# Refining a minibinder against a bacterial XRE family regulator

The surface this binder covers is mostly helical, rich in leucine and aromatic side chains, with a few charged residues and a neighbouring loop near the N-terminus. It belongs to a bacterial transcriptional regulator of the XRE family. The binder is a helical miniprotein of 78 residues.

Target sequence: MFRATHTPPLSILLGDMFEKNPKKVAKHLGVTVATLKRWKAADHAPKAAMLALFYESRWGYSLLYTTAYNAETIARGLADSLQRTNDALRMRIARLEALGNFESANEPIWKAM

Starting binder: SDDVEEMVEFMRSNPDLFRKFLARFYRRILRARLGGELGDEDIDEAAERKARAFMENDRLMREFERKFAEEMRELMSQ

Modelled complex:
Amino acid sequence: MFRATHTPPLSILLGDMFEKNPKKVAKHLGVTVATLKRWKAADHAPKAAMLALFYESRWGYSLLYTTAYNAETIARGLADSLQRTNDALRMRIARLEALGNFESANEPIWKAM
Amino acid sequence: SDDVEEMVEFMRSNPDLFRKFLARFYRRILRARLGGELGDEDIDEAAERKARAFMENDRLMREFERKFAEEMRELMSQ
């Protein structure tokens, strides 16, 4: 199979989408289900669609989750001399609840409570 | 040319798409964390604020872009 463009294969991105329903995926992309079907047959979509799919996939969420966790860790360290309770509480509660919803995340950022 | 570099440049050229992604990501996290305590409008406002703060932080953006390029390289080598 030849790749006709400078993008990842569409089939790989669709395989790791959190949303599997093609009607909902097409709605997210702002296209018809018929358009999505044509793209799947070609294994290629425009860069904007590929980027939108990447963002809503396990890869995109994992990247952002790890980046956001590192940012919170750095900010906490820089401001750590004072009032810490609310930020730590918010992050820990959300982390625990998110672990129930996101099983494949990069593991260094989760915390057991 | 480097296909990965083109995808990174395309991402940079579409900040509204990235901002919408960040806001959706933060809304999902915040709703899971605080959905019983905050209304949807408060969650939406907090998510938008976090998305803007992320994008205004040059170090975060550079780190995300680096990781994005690494992941694109992996995916494009399939």

Every structure and outcome here is a computational prediction, and none comes from an assay. Each trial edits the best design so far and is compared with it. Edited residues always belong to the binder, and the residues they touch belong to the target.

## The Leu51 and Tyr61 patches and their surroundings

Trial 1 makes Phe10→Val and Ile29→Glu. Phe10, in the first helix, rests on the target's Lys47, Ala48 and Leu51, while Ile29, in the second, lies against Tyr65. In this variant, the predicted bond with the target is stronger than in the starting design, and both edits are kept. Val10 still reaches Lys47 and Leu51, and Glu29 adds a hydrogen bond to Tyr61 without leaving Tyr65. A carboxylate suits a tyrosine hydroxyl, which may explain the gain, although either edit could be responsible.

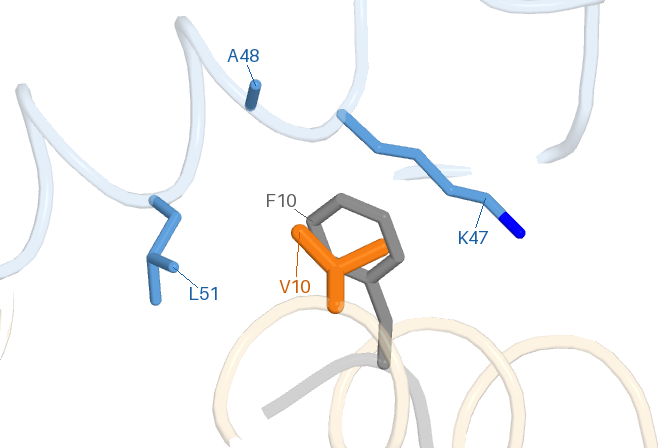
Phe10→Val beside Lys47, Ala48 and Leu51, with the old side chain gray, the new one orange and target residues blue. Each close-up shows one of several predicted models, with close polar atoms joined by dashes; only those that persist from model to model count as bonds in the text.

Trial 2 combines Val10→Phe, Leu60→Phe and Phe64→Leu. Val10 touches Lys47 and Leu51. In the fourth helix, Leu60 grazes Thr67 and Ala71, and Phe64 covers Leu63 and Leu64. Carrying these edits, the binder is severely impaired in predicted binding. It has no reliable placement on the target. The starting design accommodates Phe10, so suspicion falls on the fourth helix.

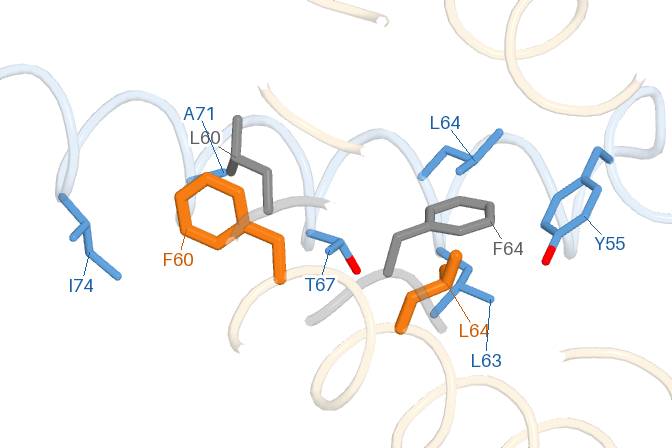
Phe64→Leu and Leu60→Phe near the target's Leu63, Leu64, Thr67 and Ala71.

Trial 3 introduces Arg28→Glu, Arg59→Gln and Leu75→Val. Arg28 lies along Tyr61, Arg59 only brushes Ile74, and Leu75 nestles among Pro8, Phe54 and Trp59. With these in place, the binder is predicted to underperform the best design so far by a wide margin. Glu28 hardly reaches Tyr61, Gln59 has no stable partner, and Val75 loses Phe54. The hydrogen bond from the binder's Glu29 also disappears. Shorter side chains probably leave both aromatic patches less well covered.

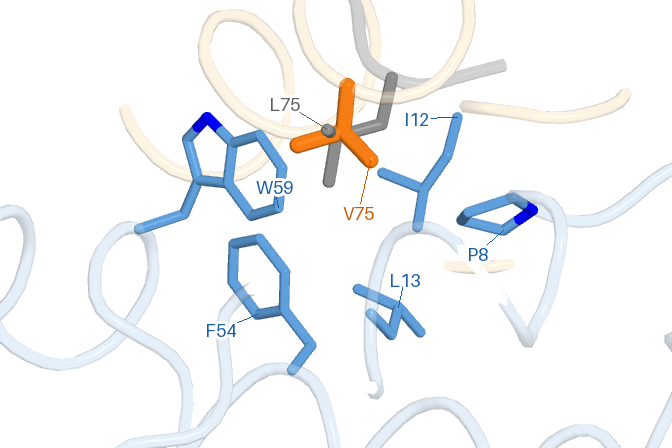
Leu75→Val beside the target's Pro8, Phe54 and Trp59.

## Around Tyr55, Glu56 and Leu63

Trial 4 changes the second helix with Phe21→Trp and Arg24→Leu. Phe21 sits on Tyr55, Gly60 and Leu64, and Arg24 forms a salt bridge with Glu56. The computed outcome for binding is a steep decline. Trp21 retains those neighbours and hydrogen-bonds to the Tyr55 backbone, but the binder shifts, and Leu24 cannot pair with Glu56. The larger ring, the missing charge or both may be at fault.

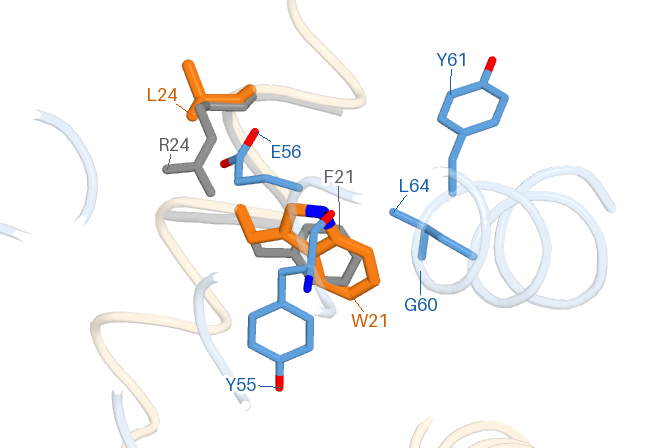
Phe21→Trp and Arg24→Leu near the target's Tyr55, Glu56 and Leu64, with the old binder laid onto the new pose.

Trial 5 pairs Leu17→Phe with Lys67→Leu. Leu17, in the second helix, touches Leu51, Ala52 and Tyr55, while Lys67 leans on Leu63. In this variant, the modelled bond is weaker than in the best design so far. Phe17 keeps the same partners, and Leu67 extends to Thr66 and Thr67 as well, so the contacts do not explain the loss.

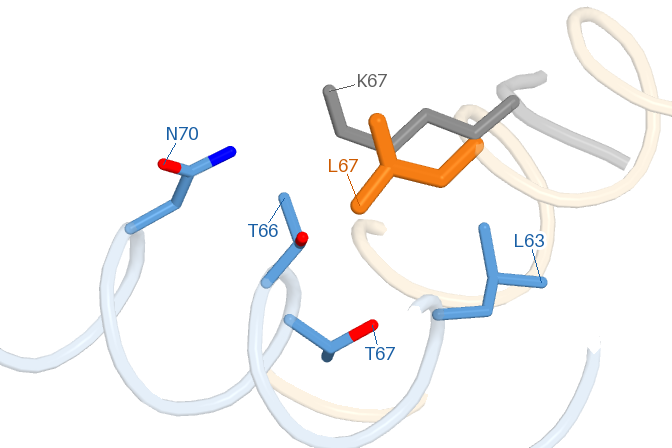
Lys67→Leu beside the target's Leu63, Thr66 and Thr67.

Trial 6 makes Leu17→Met, Arg28→Gln and Leu60→Lys. Leu17 occupies the patch by Tyr55, Arg28 flanks Tyr61, and Leu60 skims Thr67 and Ala71. Carrying these edits, the binder is expected to bind far less well. No dependable pose emerges. Methionine is a mild substitute for leucine, so the lost arginine or the added lysine seems a likelier cause.

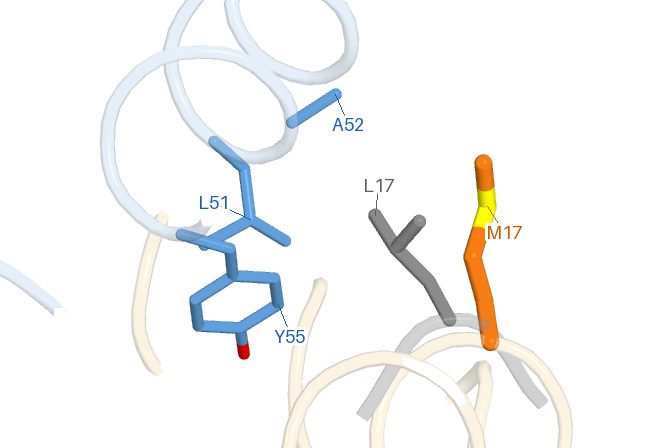
Leu17→Met near the target's Leu51, Ala52 and Tyr55, with the variant laid onto the earlier pose.

## The N-terminal loop and the Lys47 edge

Trial 7 tests Lys67→Trp and Met76→Asn. Lys67 contacts Leu63, and Met76, near the binder's end, lies on Thr7 and Pro8 in the target's loop. With both in place, the binder falls far short of the best design so far in predicted binding. Its position becomes uncertain. Tryptophan may be too bulky, or asparagine too short and polar to cover a proline ring.

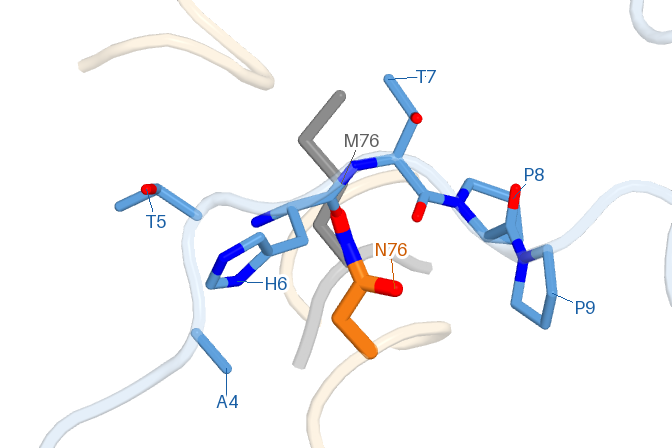
Met76→Asn beside the target's His6, Thr7 and Pro8.

Trial 8 brings Met7→Glu, Leu22→Asn and Arg24→Tyr. Met7 lies against Lys47, Leu22 meets Leu64, and Arg24 pairs with Glu56. The predicted outcome is a large decline in binding. The complex has no trustworthy arrangement, plausibly because nonpolar packing and a salt bridge are given up together.

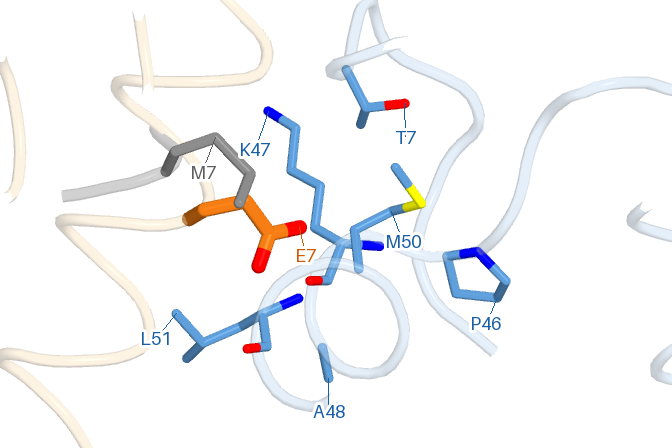
Met7→Glu near the target's Lys47, Met50 and Leu51, with the variant laid onto the earlier pose.

## The central helical face and its rim

Trial 9 combines Phe21→Trp, Glu29→Ile and Phe64→Leu. Phe21 spans Tyr55, Gly60 and Leu64, Glu29 engages Tyr61 and Tyr65, and Phe64 covers Leu63 and Leu64. In this variant, the computed bond is much weaker than in the best design so far. Trp21 holds only Tyr55, and Ile29 cannot hydrogen-bond to Tyr61, although Leu64 of the binder keeps its partners and adds Thr67. The binder's Arg33 also comes close to the target's Arg76. A poorer central fit and charge repulsion could both contribute.

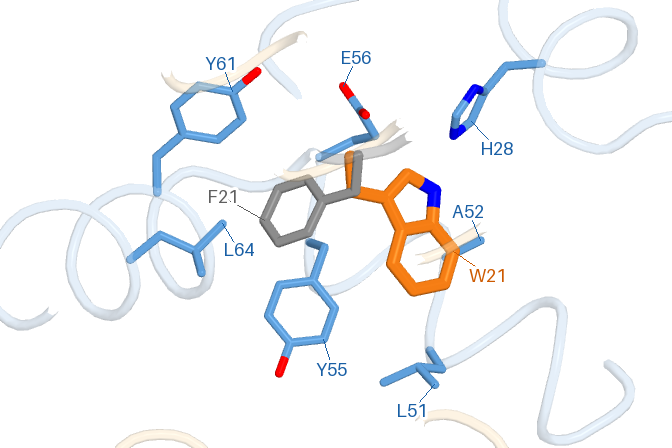
Phe21→Trp among the target's Tyr55, Tyr61 and Leu64.

Trial 10 makes Leu17→Asp, Glu29→Leu and Lys67→Arg. Leu17 touches Leu51, Ala52 and Tyr55, Glu29 lies by Tyr61 and Tyr65, and Lys67 rests on Leu63. Carrying these edits, the binder is impaired in modelled binding. Arg67 preserves its contact, but Asp17 and Leu29 only graze Tyr55 and Tyr65, respectively. A new salt bridge from the binder's Asp3 to Lys47 apparently cannot offset the thinner packing and the lost bond to Tyr61.

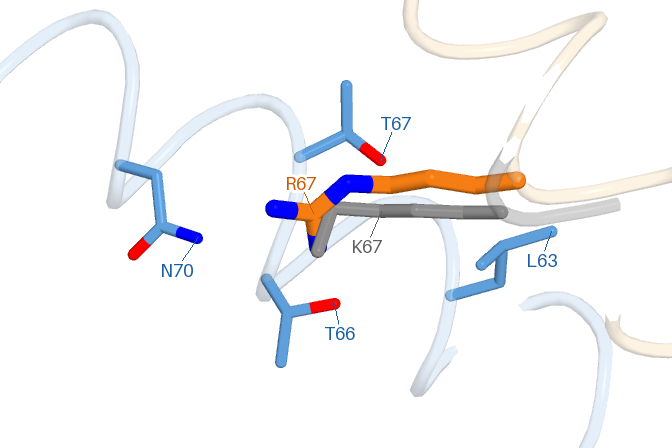
Lys67→Arg beside the target's Leu63, Thr66 and Thr67.

Trial 11 introduces Asp3→Pro, Leu17→Gln and Glu71→Lys. Asp3 touches His6, Leu17 sits on Leu51, Ala52 and Tyr55, and Glu71 lies across Phe54 and Trp59. With these in place, the binder is predicted to outperform the best design so far, and all three carry forward. Pro3 and Lys71 retain their predecessors' partners. Gln17 keeps only Tyr55, while the binder's Met7 gains Leu51. Proline often suits the start of a helix, and lysine can interact favourably with aromatic rings, but no single edit can be credited.

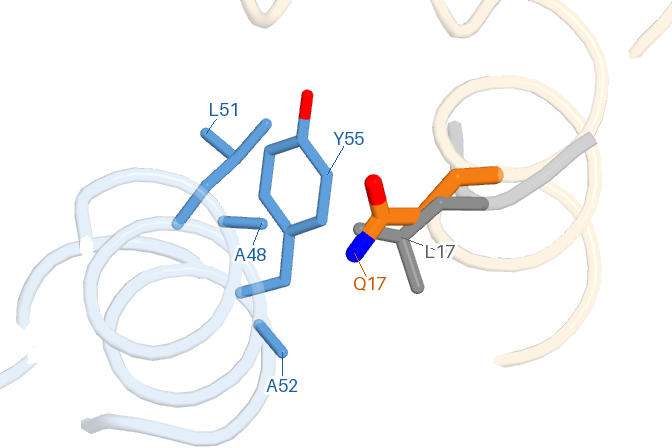
Leu17→Gln near the target's Leu51, Ala52 and Tyr55.

Trial 12 tests Val4→Ala, Leu34→Ser and Arg59→Ala. Val4 and Leu34 have no lasting contact with the target, and Arg59 just brushes Ala71. The computed outcome for binding is an improvement, so these edits are kept too. None of the new side chains engages the target steadily, though the binder's Phe64 gains Thr67 and its Glu6 loses some packing against Lys47. The effect is probably indirect, since the contacts offer no clear explanation.

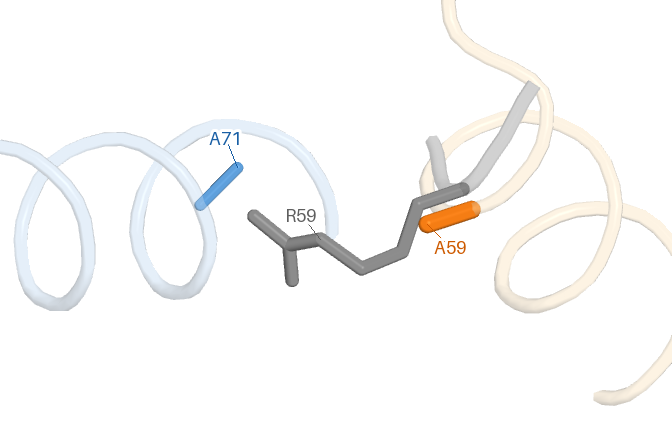
Arg59→Ala near the target's Ala71.

Trial 13 pairs Phe21→Leu with Glu29→Lys. Phe21 covers Tyr55, Gly60 and Leu64, and Glu29 hydrogen-bonds to Tyr61 while touching Tyr65. In this variant, the predicted bond is weaker than in the best design so far. Leu21 no longer reaches Gly60, and Lys29 leaves the tyrosines for a salt bridge with Glu72. Glycine leaves room for a flat ring to approach the helix, a space that phenylalanine may fill better than either leucine or tryptophan.

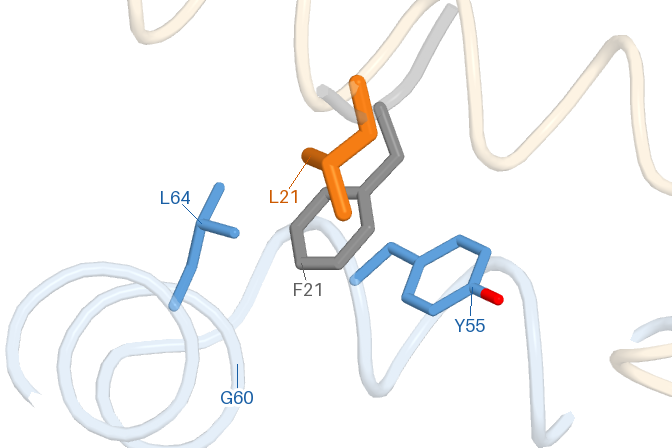
Phe21→Leu beside the target's Tyr55, Gly60 and Leu64.

Trial 14 makes Phe21→Glu, Arg24→Tyr and Arg33→Asn. Phe21 fills the space by Gly60, Arg24 pairs with Glu56, and Arg33 has no regular partner. Carrying these edits, the binder is greatly impaired in expected binding. No convincing complex is found. The likely reason is an acid placed on a nonpolar patch just as nearby Glu56 loses its positive partner.

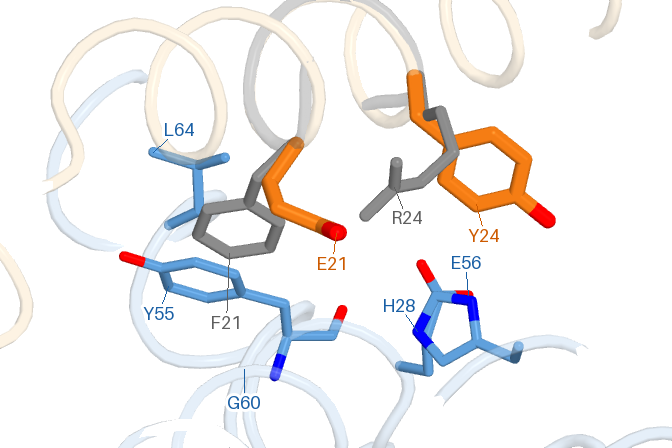
Phe21→Glu and Arg24→Tyr near the target's Tyr55, Glu56 and Gly60, with the variant laid onto the earlier pose.

Trial 15 combines Met7→Gln, Phe18→Trp and Arg28→Glu. Met7 touches Lys47 and Leu51, Phe18 meets Tyr55, and Arg28 lies along Tyr61. With these in place, the binder heavily underperforms the best design so far in the predictions. Its docking is unresolved. Making position 7 polar, enlarging the ring at 18 and reversing the charge at 28 could each disturb the fit.

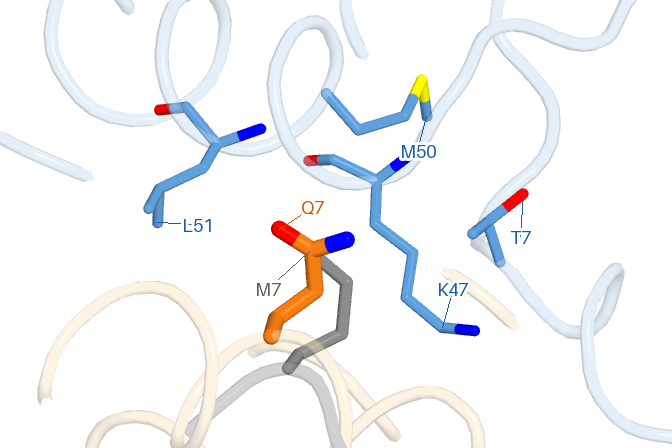
Met7→Gln near the target's Lys47 and Leu51, with the variant laid onto the earlier pose.

## From Ala71 back to the loop

Trial 16 brings Gln17→Met, Phe54→Val and Leu60→Trp. Gln17 touches Tyr55, the binder's Phe54 in the third helix covers Leu64, Thr67 and Ala68, and Leu60 meets Ala71. The modelled outcome for binding is essentially no change, and the edits are not kept. Val54 loses touch with the target, but Trp60 reaches Leu64 and Thr67, and Met17 adds Leu51 and Ala52. The new indole may stand in for the ring that is removed.

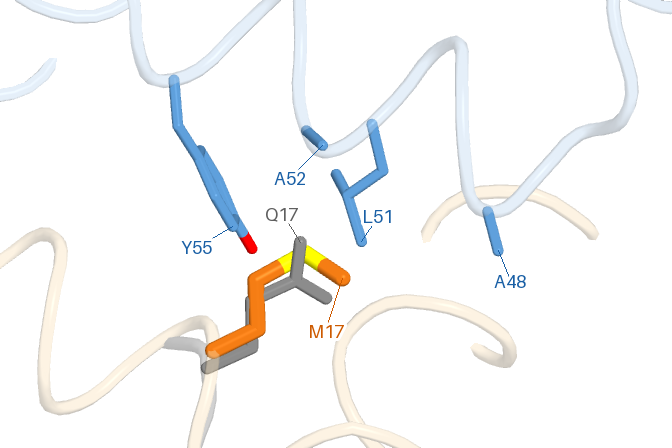
Gln17→Met beside the target's Leu51, Ala52 and Tyr55.

Trial 17 makes Pro3→Gln, Phe64→Lys and Phe68→Thr. Pro3 touches His6, Phe64 covers Leu63, Leu64 and Thr67, and Phe68 sits among Leu51, Phe54 and Leu63. In this variant, the predicted bond is far weaker than in the best design so far. The binder cannot be placed with confidence, probably because charged and small polar side chains are poor replacements for rings on such a hydrophobic surface.

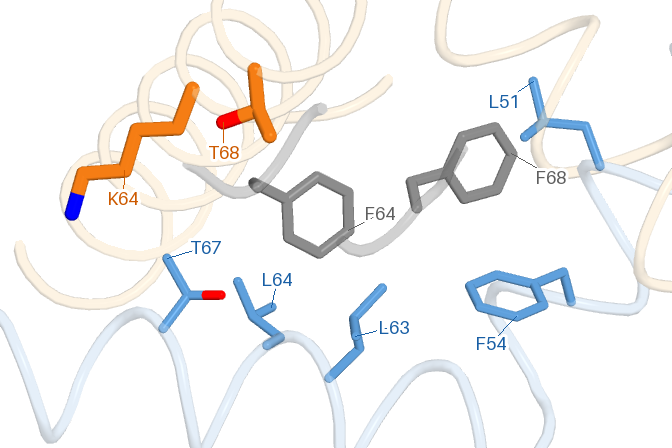
Phe68→Thr and Phe64→Lys near the target's Leu51, Phe54, Leu63 and Leu64, with the variant laid onto the earlier pose.

Trial 18 tests Leu22→Tyr, Leu60→Lys and Phe68→Leu. Leu22 meets Leu64, Leu60 touches Ala71, and Phe68 bridges Leu51, Phe54 and Leu63. Carrying these edits, the binder is impaired in computed binding. Tyr22 adds Ala68 and Lys60 hydrogen-bonds to the Thr67 backbone, but Leu68 falls short of Leu63, and the binder's Phe54 loses Leu64 and Thr67. Looser central packing may outweigh the additions.

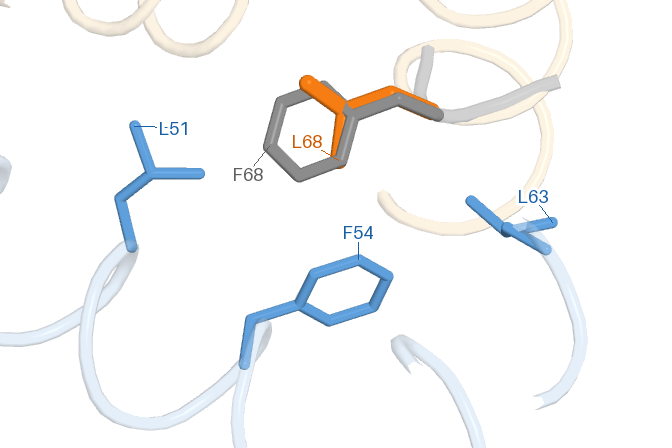
Phe68→Leu beside the target's Leu51, Phe54 and Leu63, with the old binder laid onto the new pose.

Trial 19 pairs Gln17→Ala with Met76→Gln. Gln17 rests on Tyr55, and Met76 lies along His6, Thr7 and Pro8. With both in place, the binder is predicted to underperform the best design so far. Ala17 scarcely reaches Tyr55, and Gln76 gives up His6. Reduced coverage at either site could account for the decline.

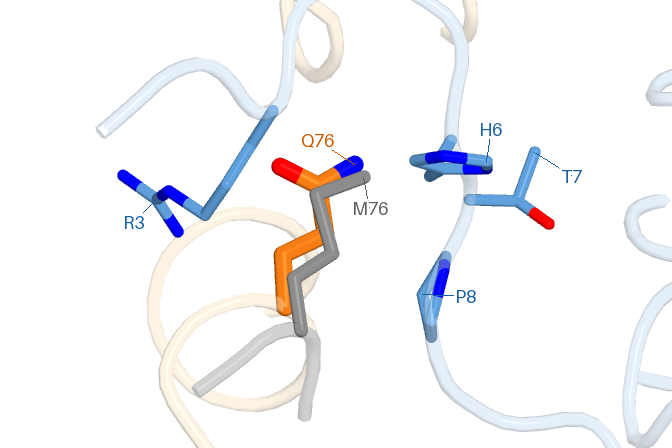
Met76→Gln beside the target's His6, Thr7 and Pro8.

## The interface as a whole

The best design overall comes from trial 12 and carries Asp3→Pro, Val4→Ala, Phe10→Val, Leu17→Gln, Ile29→Glu, Leu34→Ser, Arg59→Ala and Glu71→Lys. It is predicted to bind far better than the starting design, with a confidently modelled interface.

Final binder: SDPAEEMVEVMRSNPDQFRKFLARFYRRELRARSGGELGDEDIDEAAERKARAFMENDALMREFERKFAEKMRELMSQ

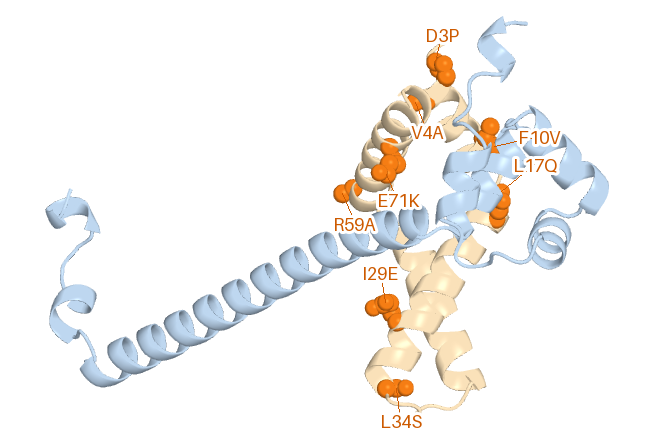
The final complex, with the target pale blue, the binder pale orange and side chains that differ from the start as orange spheres.

Because edits come in groups, the preferences at single positions are inferences. The predictions favor an aromatic centre, with the binder's Phe21 over the target's Tyr55, Gly60 and Leu64, and its Phe64 and Phe68 over the surface around Leu63. They also favor long nonpolar side chains towards the ends: Met7 by Lys47 and Leu51, and Leu75 and Met76 by Pro8.

Around that centre, they favor the binder's Arg24 paired with the target's Glu56, and Arg28 and Glu29 against Tyr61. Position 17 accommodates glutamine, leucine or methionine beside Tyr55, and the third helix can apparently spare its ring at 54 when Trp60 and Met17 accompany the change.

The changes to avoid, by these predictions, are resizing the central phenylalanines at 21, 64 and 68, putting polar groups in place of nonpolar packing at 7, 21, 64, 68 or 76, and removing the arginines at 24 and 28. An extra hydrogen bond or salt bridge does not appear to make up for a poorer fit on the central surface.